A leucine in a short helix, followed directly by an aspartate and an arginine, marked the site studied on desulfoferrodoxin, a non-heme iron protein from Eubacteriales. The binder was an antibody Fv. All structures and binding effects were computed, and none was measured.

Target sequence: MKQTLTFFRCAHCGAILSELRRGARPLCCGEPMCALTPNAAVASLDRHLPYVEIGGDQLTCRVGIEPHEMTEAHFIEWICLETVKGYQWKRMQLGEDAVPQAEFKIADDLPVACYAYCNLHGLWRTSI

Starting design: VH: QVQLQQSGAELVKPGASVKLSCKASGYKYTYPLTQWVKQRPGQGLEWIGEILQKEELTNYNQKFKGKATLTVDTSSSTAYMQLSSLTSEDSAVYYCANRLKGLWYWGQGTTLTVSS VL: DVVMTQTPLSLPVSLGDQASISCRSSQSSDYSSDSNLLHWYLQKPGQSPKLLIYKISKRLSGVPDRFSGSGSGTDFTLKISRVEAEDLGVYFCSQPNDEGVTFGGGTKLEIK

Predicted structure:
Amino acid sequence: MKQTLTFFRCAHCGAILSELRRGARPLCCGEPMCALTPNAAVASLDRHLPYVEIGGDQLTCRVGIEPHEMTEAHFIEWICLETVKGYQWKRMQLGEDAVPQAEFKIADDLPVACYAYCNLHGLWRTSI
Amino acid sequence: QVQLQQSGAELVKPGASVKLSCKASGYKYTYPLTQWVKQRPGQGLEWIGEILQKEELTNYNQKFKGKATLTVDTSSSTAYMQLSSLTSEDSAVYYCANRLKGLWYWGQGTTLTVSS
Amino acid sequence: DVVMTQTPLSLPVSLGDQASISCRSSQSSDYSSDSNLLHWYLQKPGQSPKLLIYKISKRLSGVPDRFSGSGSGTDFTLKISRVEAEDLGVYFCSQPNDEGVTFGGGTKLEIK
């Protein structure tokens, strides 16, 4: 039975981690880290949900039907594809006309979900 | 072609609830995101909220929290909006719309009349 | 909350006139994607709104070239170079934001 991908965040320093193997709740800055609940923030679904298109062995994940903004104050930090056999993680780079989008190649594997992290509105997830 | 068919006109009494429907056909959506909009006679458009069918995830305009409840039936590709504790202020045409590739595809509207 | 203000509320014209409709957002945005997501709709009596212009200036396929959109920041304009009878109705601007979607109050284009 596969394990659901879980992300933890430190409320003090903002560090984010995920477990390769389940264990005790991680500590950071002297405190237990908070497990992030996807899709918990009250914010536009249109702009925050990861949208997935699959063509052959390639998967494109774009954050928002109307692409989410990419400014220093409000941006998508990273996109993560969860698969049956693992995950692929890609950092977003702030840029003037950047769209928060990532492309993934899938070989000998199957997509499960796509995640995006917004610096203001937290973790977002769309199952595949 | 994509078509959104909304339920027929409703005449209801104050204090009641009503459930409006919006059925999509003509295109298979991977991630249908349904929007709901209110338009009172002679007035502009007010966004009510949105619902993602696949996850049954919702987001509401704060003004409509407690008034509107959005749900879906994914097997029939039908989105629903329930309006509760109806008053004359709720009399309006209500539209659903689906987003595809950055564009809006609107239903024909449902007229709701709240009258004693 | 973001407010979209349209002016004028009513715009009487003669057929063949130029028409100009203004839309202003209450929030200034240095983020070009927000300002780039300004859309214009026409609603004819008894019909749902129909998209004309998306992303400030891009005409939807089938929309005549007499329609043009422009603007930046918080100020946007829709122009109709020569008004025809089929152009009459109510025009709305819209813009998405972090909370959802905001619509302008509408501008009624009508024959004088």

Numbering ran sequentially along each chain. Binder residues are marked heavy or light, and the other residues belong to the target.

At the start, heavy L33, E50, L57 and N59 surrounded that leucine, L45. Heavy R99 formed salt bridges with D46 and E66, while light D34 and D98 paired with R47. Each round was built on the incumbent, the best design so far, and compared with it.

Round 1 tested heavy L33E + heavy L52M. According to the structural model, the pair sharply decreased binding. Heavy L33 had rested against L45, D46 and I65, and heavy L52 against L49, but the variant could not be placed reliably on the target. A glutamate between hydrophobic side chains and beside an aspartate was a plausible cause, although the methionine was not tested separately. The starting design remained the incumbent.

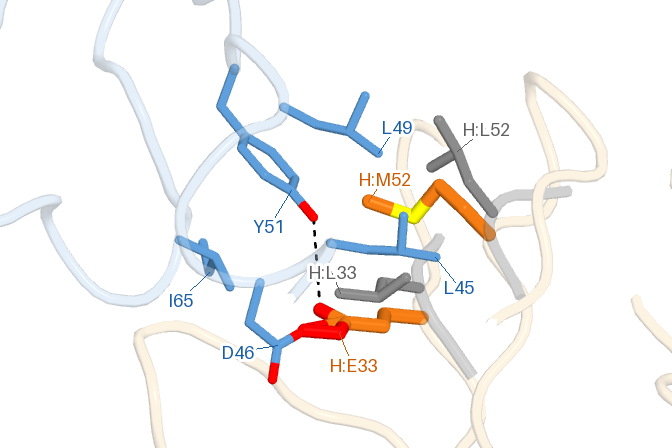
Heavy L33E + heavy L52M, with old side chains in gray, new ones in orange and target residues L45, D46, L49, Y51 and I65 in blue. Dashes in these pictures mark polar contacts in a single prediction; the description keeps to bonds found in a majority of the models.

For round 2, heavy L33V + heavy E55D + light S32T, the computed result was weaker binding. The shorter heavy V33 kept L45 and D46 but no longer reached I65. Heavy D55 lacked the hydrogen bonds that the glutamate had made to S127, and light T32 only grazed T71, where the serine had had no stable partner. Heavy Q35 gained a hydrogen bond to D46, but heavy R99 also lost I65, and heavy Y31 lost Y51. Thinner packing may have contributed, and the set was dropped.

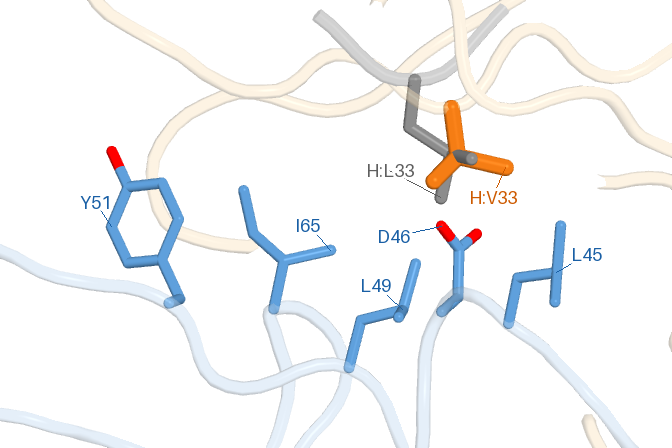
Heavy L33V with target L45, D46, L49, Y51 and I65.

Round 3 combined heavy L33V + heavy R99F + light L37F. Per the model, binding fell far below the incumbent's, and no dependable complex emerged. Heavy R99 had supplied positive charge to D46 and E66, which phenylalanine cannot do. That loss was a likely factor, but the packing of heavy L33 and of light L37, which lay against E66, was altered too. None of the mutations was kept.

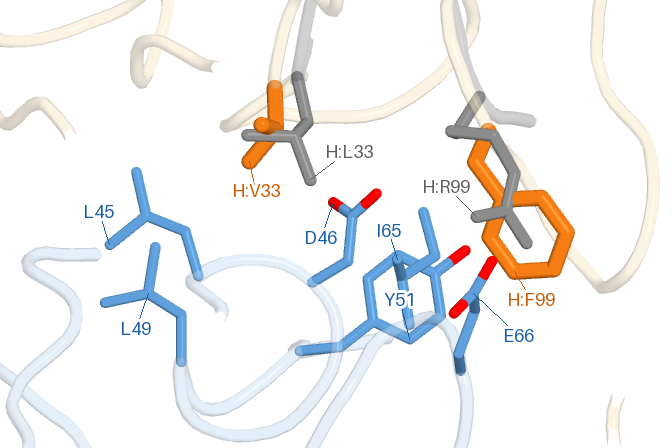
Heavy L33V + heavy R99F with target L45, D46, I65 and E66.

Round 4 made the single mutation heavy L57V, which increased binding according to the structural model. Valine touched N39 and L45, just as leucine had. Elsewhere, heavy K54 lost its hydrogen bond to the S127 backbone and light Y31 stopped packing against E69, so the contacts did not explain the gain. The compact side chain may simply have fitted better beside L45. This variant became the incumbent.

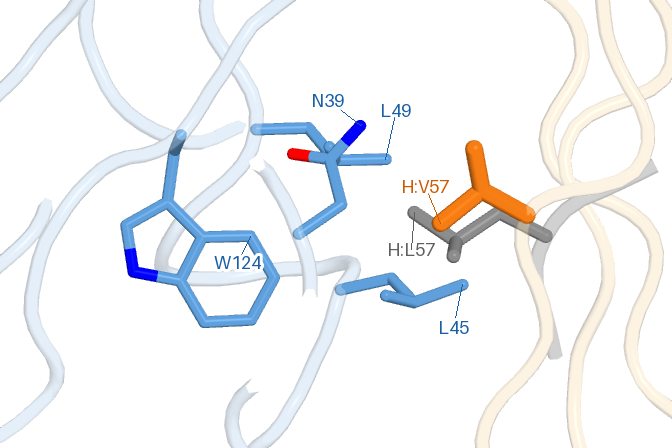
Heavy L57V with target N39, L45, L49 and W124.

In round 5, light L37Y + light N97Y + light E99A gave much weaker computed binding. Light Y37 kept the leucine's contacts with R47 and E66 and added a hydrogen bond to the P67 backbone. Light Y97 lost the asparagine's faint contacts with S44 and R47, while light A99 settled against V42 and A43 instead of brushing S44. Between them, light D98 lost its backbone hydrogen bond with S44 and its packing on H121. Disturbing this part of CDR-L3 may have outweighed the new contacts, and the incumbent stayed.

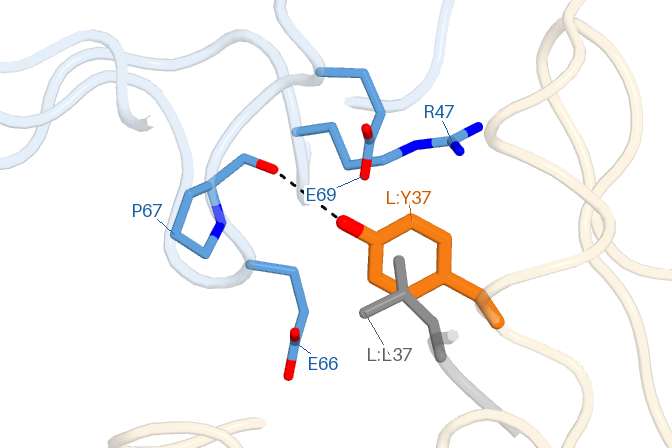
Light L37Y with target R47, E66, P67 and E69.

Round 6 tried heavy E50D + light L37F, and per the model, binding dropped steeply. Heavy E50 had packed against L45 and hydrogen-bonded to its backbone, and light L37 had touched R47 and E66. The variant had no trustworthy placement. Aspartate, one methylene shorter, might not have reached the backbone, but the phenylalanine could also have been responsible. Both were discarded.

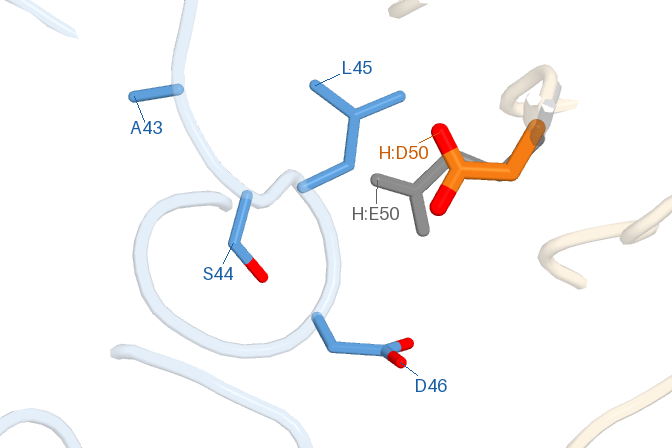
Heavy E50D with target A43, S44, L45 and D46.

Round 7 introduced heavy E55Q + heavy R99K + light S33D. The structural model indicated a large decrease in binding, with no reliable complex to inspect. The original residues had bonded to S127, to D46 and E66, and to the E69 backbone, respectively. An aspartate at light 33 could have been repelled by E69, though the round could not separate the three effects. The incumbent was unchanged.

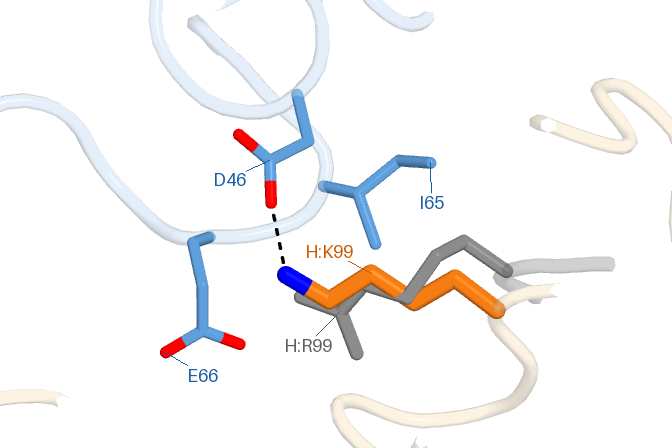
Heavy R99K with target D46, I65 and E66.

For round 8, heavy G102Q + light E99D, computed binding was essentially unaltered. Heavy G102 had barely reached I65 and E66, and the glutamine found no lasting contact. Light 99 traded a glancing contact with S44 for one with V42. Both positions appeared peripheral, and neither mutation was carried forward.

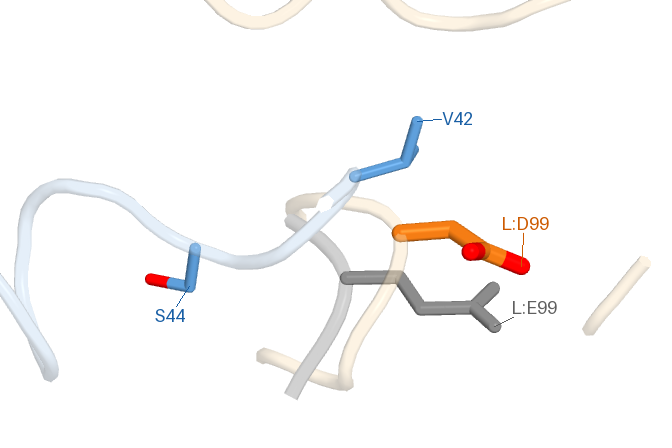
Light E99D with target V42 and S44.

Round 9 brought together heavy L52F + heavy E55D + light L37Y. Per the model, binding moved upward. Heavy F52 kept the leucine's contact with L49 and extended to T126, suggesting that a broad ring covered this surface better. Heavy D55 preserved the hydrogen bonds to S127, unlike in round 2. Light Y37 packed against E66 but gave up R47. No single mutation could be credited, although heavy D55 and light Y37 were evidently acceptable in this company. All three entered the incumbent.

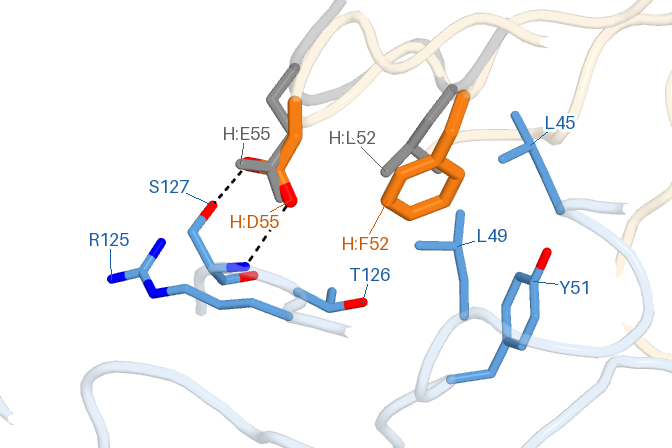
Heavy L52F + heavy E55D with target L49, Y51, T126 and S127.

Round 10 tested heavy L33F + heavy K54E + heavy N59G. According to the structural model, binding decreased greatly, and the Fv could not be positioned with confidence. Phenylalanine may have crowded the space that leucine filled among L45, D46 and I65. Glutamate reversed the charge of a lysine lying against I128, and glycine removed a side chain that had touched L45 and bonded to the A43 backbone. Any of these could have mattered, and the set was rejected.

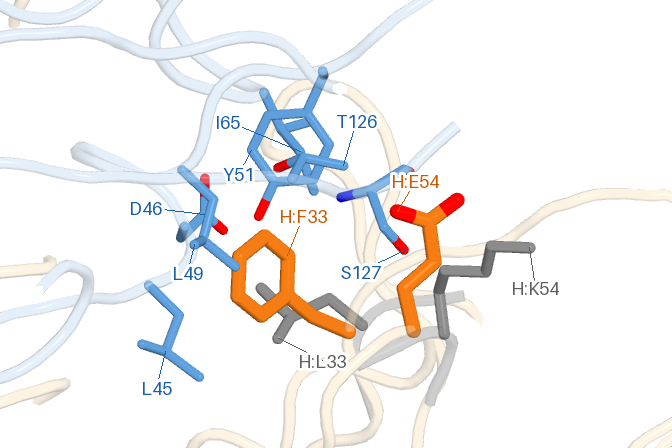
Heavy L33F + heavy K54E, laid onto the earlier design's pose, with target L45, D46, I65, T126 and S127.

In round 11, heavy R99K + light D34G yielded tighter computed binding. Lysine retained the arginine's salt bridges with D46 and E66 and its packing on I65 and E66, and added packing on D46. It was therefore unlikely to have been the sole problem in round 7. Light G34 made no stable contact, giving up a salt bridge with R47 but also removing a negative charge near E69. Relieved repulsion or a better lysine fit could each have helped. The pair was adopted into the incumbent.

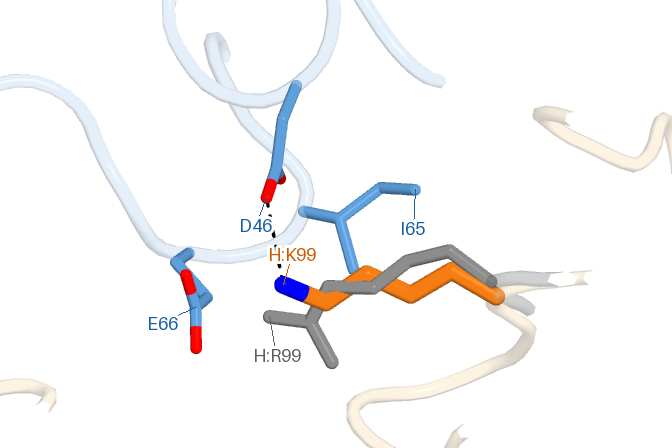
Heavy R99K with target D46, I65 and E66.

Round 12 examined light Y37D alone, and per the model, binding moved downward. The tyrosine had lain against E66 and P67. Aspartate gained a salt bridge with R47 but sat close to the like charges of D46 and E66. Light K55 also gained a salt bridge with E66, while light H39 lost its hydrogen bond to that residue, heavy K99 lost I65 and heavy F52 lost Y51. The new ion pairs apparently did not repay the repulsion and lost packing, so the tyrosine stayed.

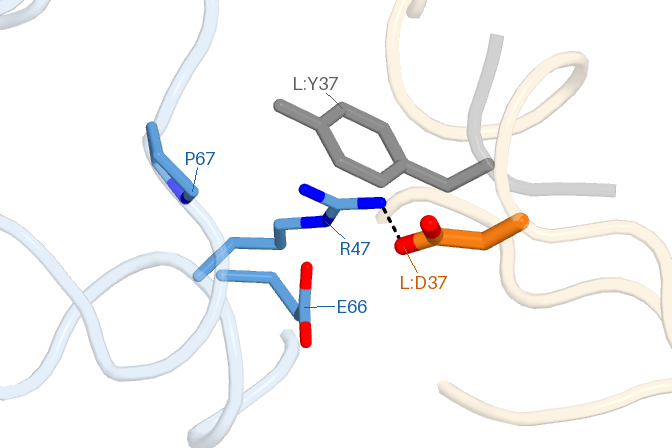
Light Y37D with target R47, E66 and P67.

Round 13 tested heavy F52D, which decreased binding according to the structural model. The ring had by then spanned L49, Y51 and T126, whereas aspartate reached only L49. As a lone mutation, it supported the inference that this patch preferred a large nonpolar group to a small charged one. Phenylalanine was retained.

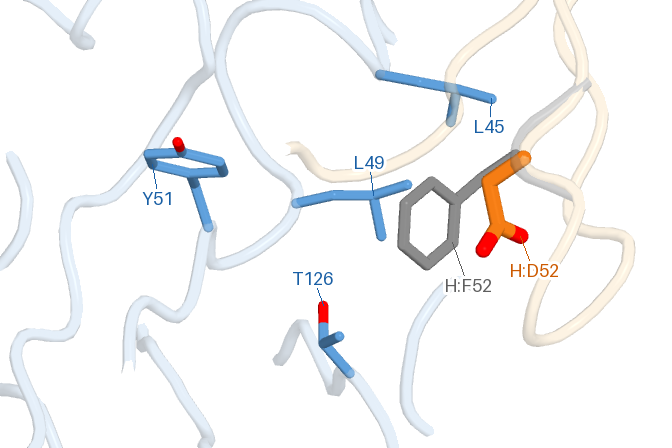
Heavy F52D with target L45, L49, Y51 and T126.

For round 14, light S32M + light E99L, computed binding was about the same. Methionine replaced the serine's hydrogen bond to the M70 backbone with packing against M70. Leucine packed on V42, where the glutamate had only skimmed S44. Extra hydrophobic contact at these edges brought no evident net benefit, and the incumbent stood.

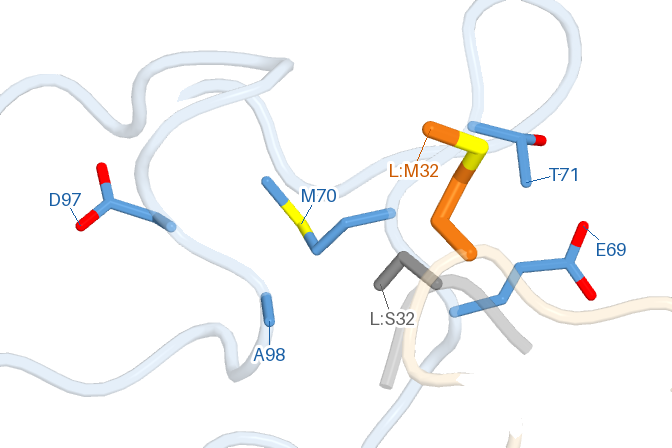
Light S32M with target E69, M70 and T71.

Round 15 tried heavy E50L + heavy N59F. Per the model, binding declined sharply, leaving no credible bound arrangement. Both original residues had packed on L45, with heavy E50 bonding to the L45 backbone and heavy N59 to that of A43. Neither replacement side chain could form such bonds, which suggested that hydrophobic bulk alone was insufficient here. The pair was dropped.

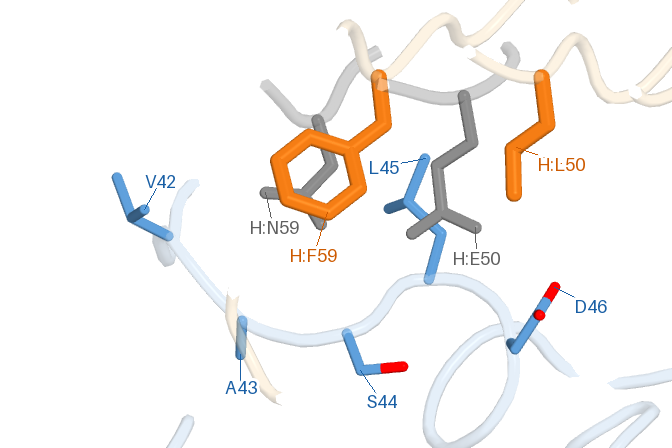
Heavy E50L + heavy N59F with target A43, S44, L45 and D46.

The best design overall was the incumbent from round 11, carrying heavy L52F + E55D + L57V + R99K and light D34G + L37Y. Its predicted binding was far better than that of the start, and its interface was modelled with confidence.

Final design: VH: QVQLQQSGAELVKPGASVKLSCKASGYKYTYPLTQWVKQRPGQGLEWIGEIFQKDEVTNYNQKFKGKATLTVDTSSSTAYMQLSSLTSEDSAVYYCANKLKGLWYWGQGTTLTVSS VL: DVVMTQTPLSLPVSLGDQASISCRSSQSSDYSSGSNYLHWYLQKPGQSPKLLIYKISKRLSGVPDRFSGSGSGTDFTLKISRVEAEDLGVYFCSQPNDEGVTFGGGTKLEIK

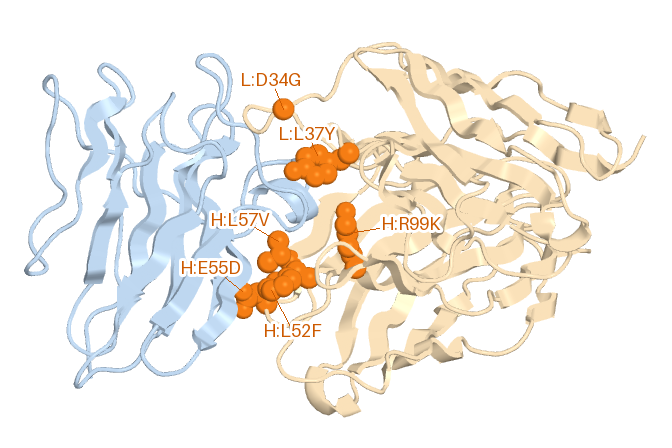
The whole final complex, with the target in pale blue, the binder in pale orange and side chains that differ from the start as orange spheres.

The predictions favored a close fit around L45, with leucine at heavy 33, valine at heavy 57, and heavy E50 and N59 bonding to the target backbone. Every variant that changed heavy 33, 50 or 59 fared worse, though always with accompanying mutations. The preferred designs also placed a positive side chain at heavy 99 against D46 and E66, a ring at heavy 52 over L49, Y51 and T126, and a hydrogen-bonding side chain at heavy 55 beside S127. On the light chain, they had tyrosine at 37 against E66 and P67 and kept the backbone bond between light D98 and S44, while light 32 and 99 and heavy 102 looked tolerant. The clearest things to avoid were aspartate at heavy 52 and at light 37, where pairing with R47 came at the price of lost packing and proximity to the target's own acidic residues.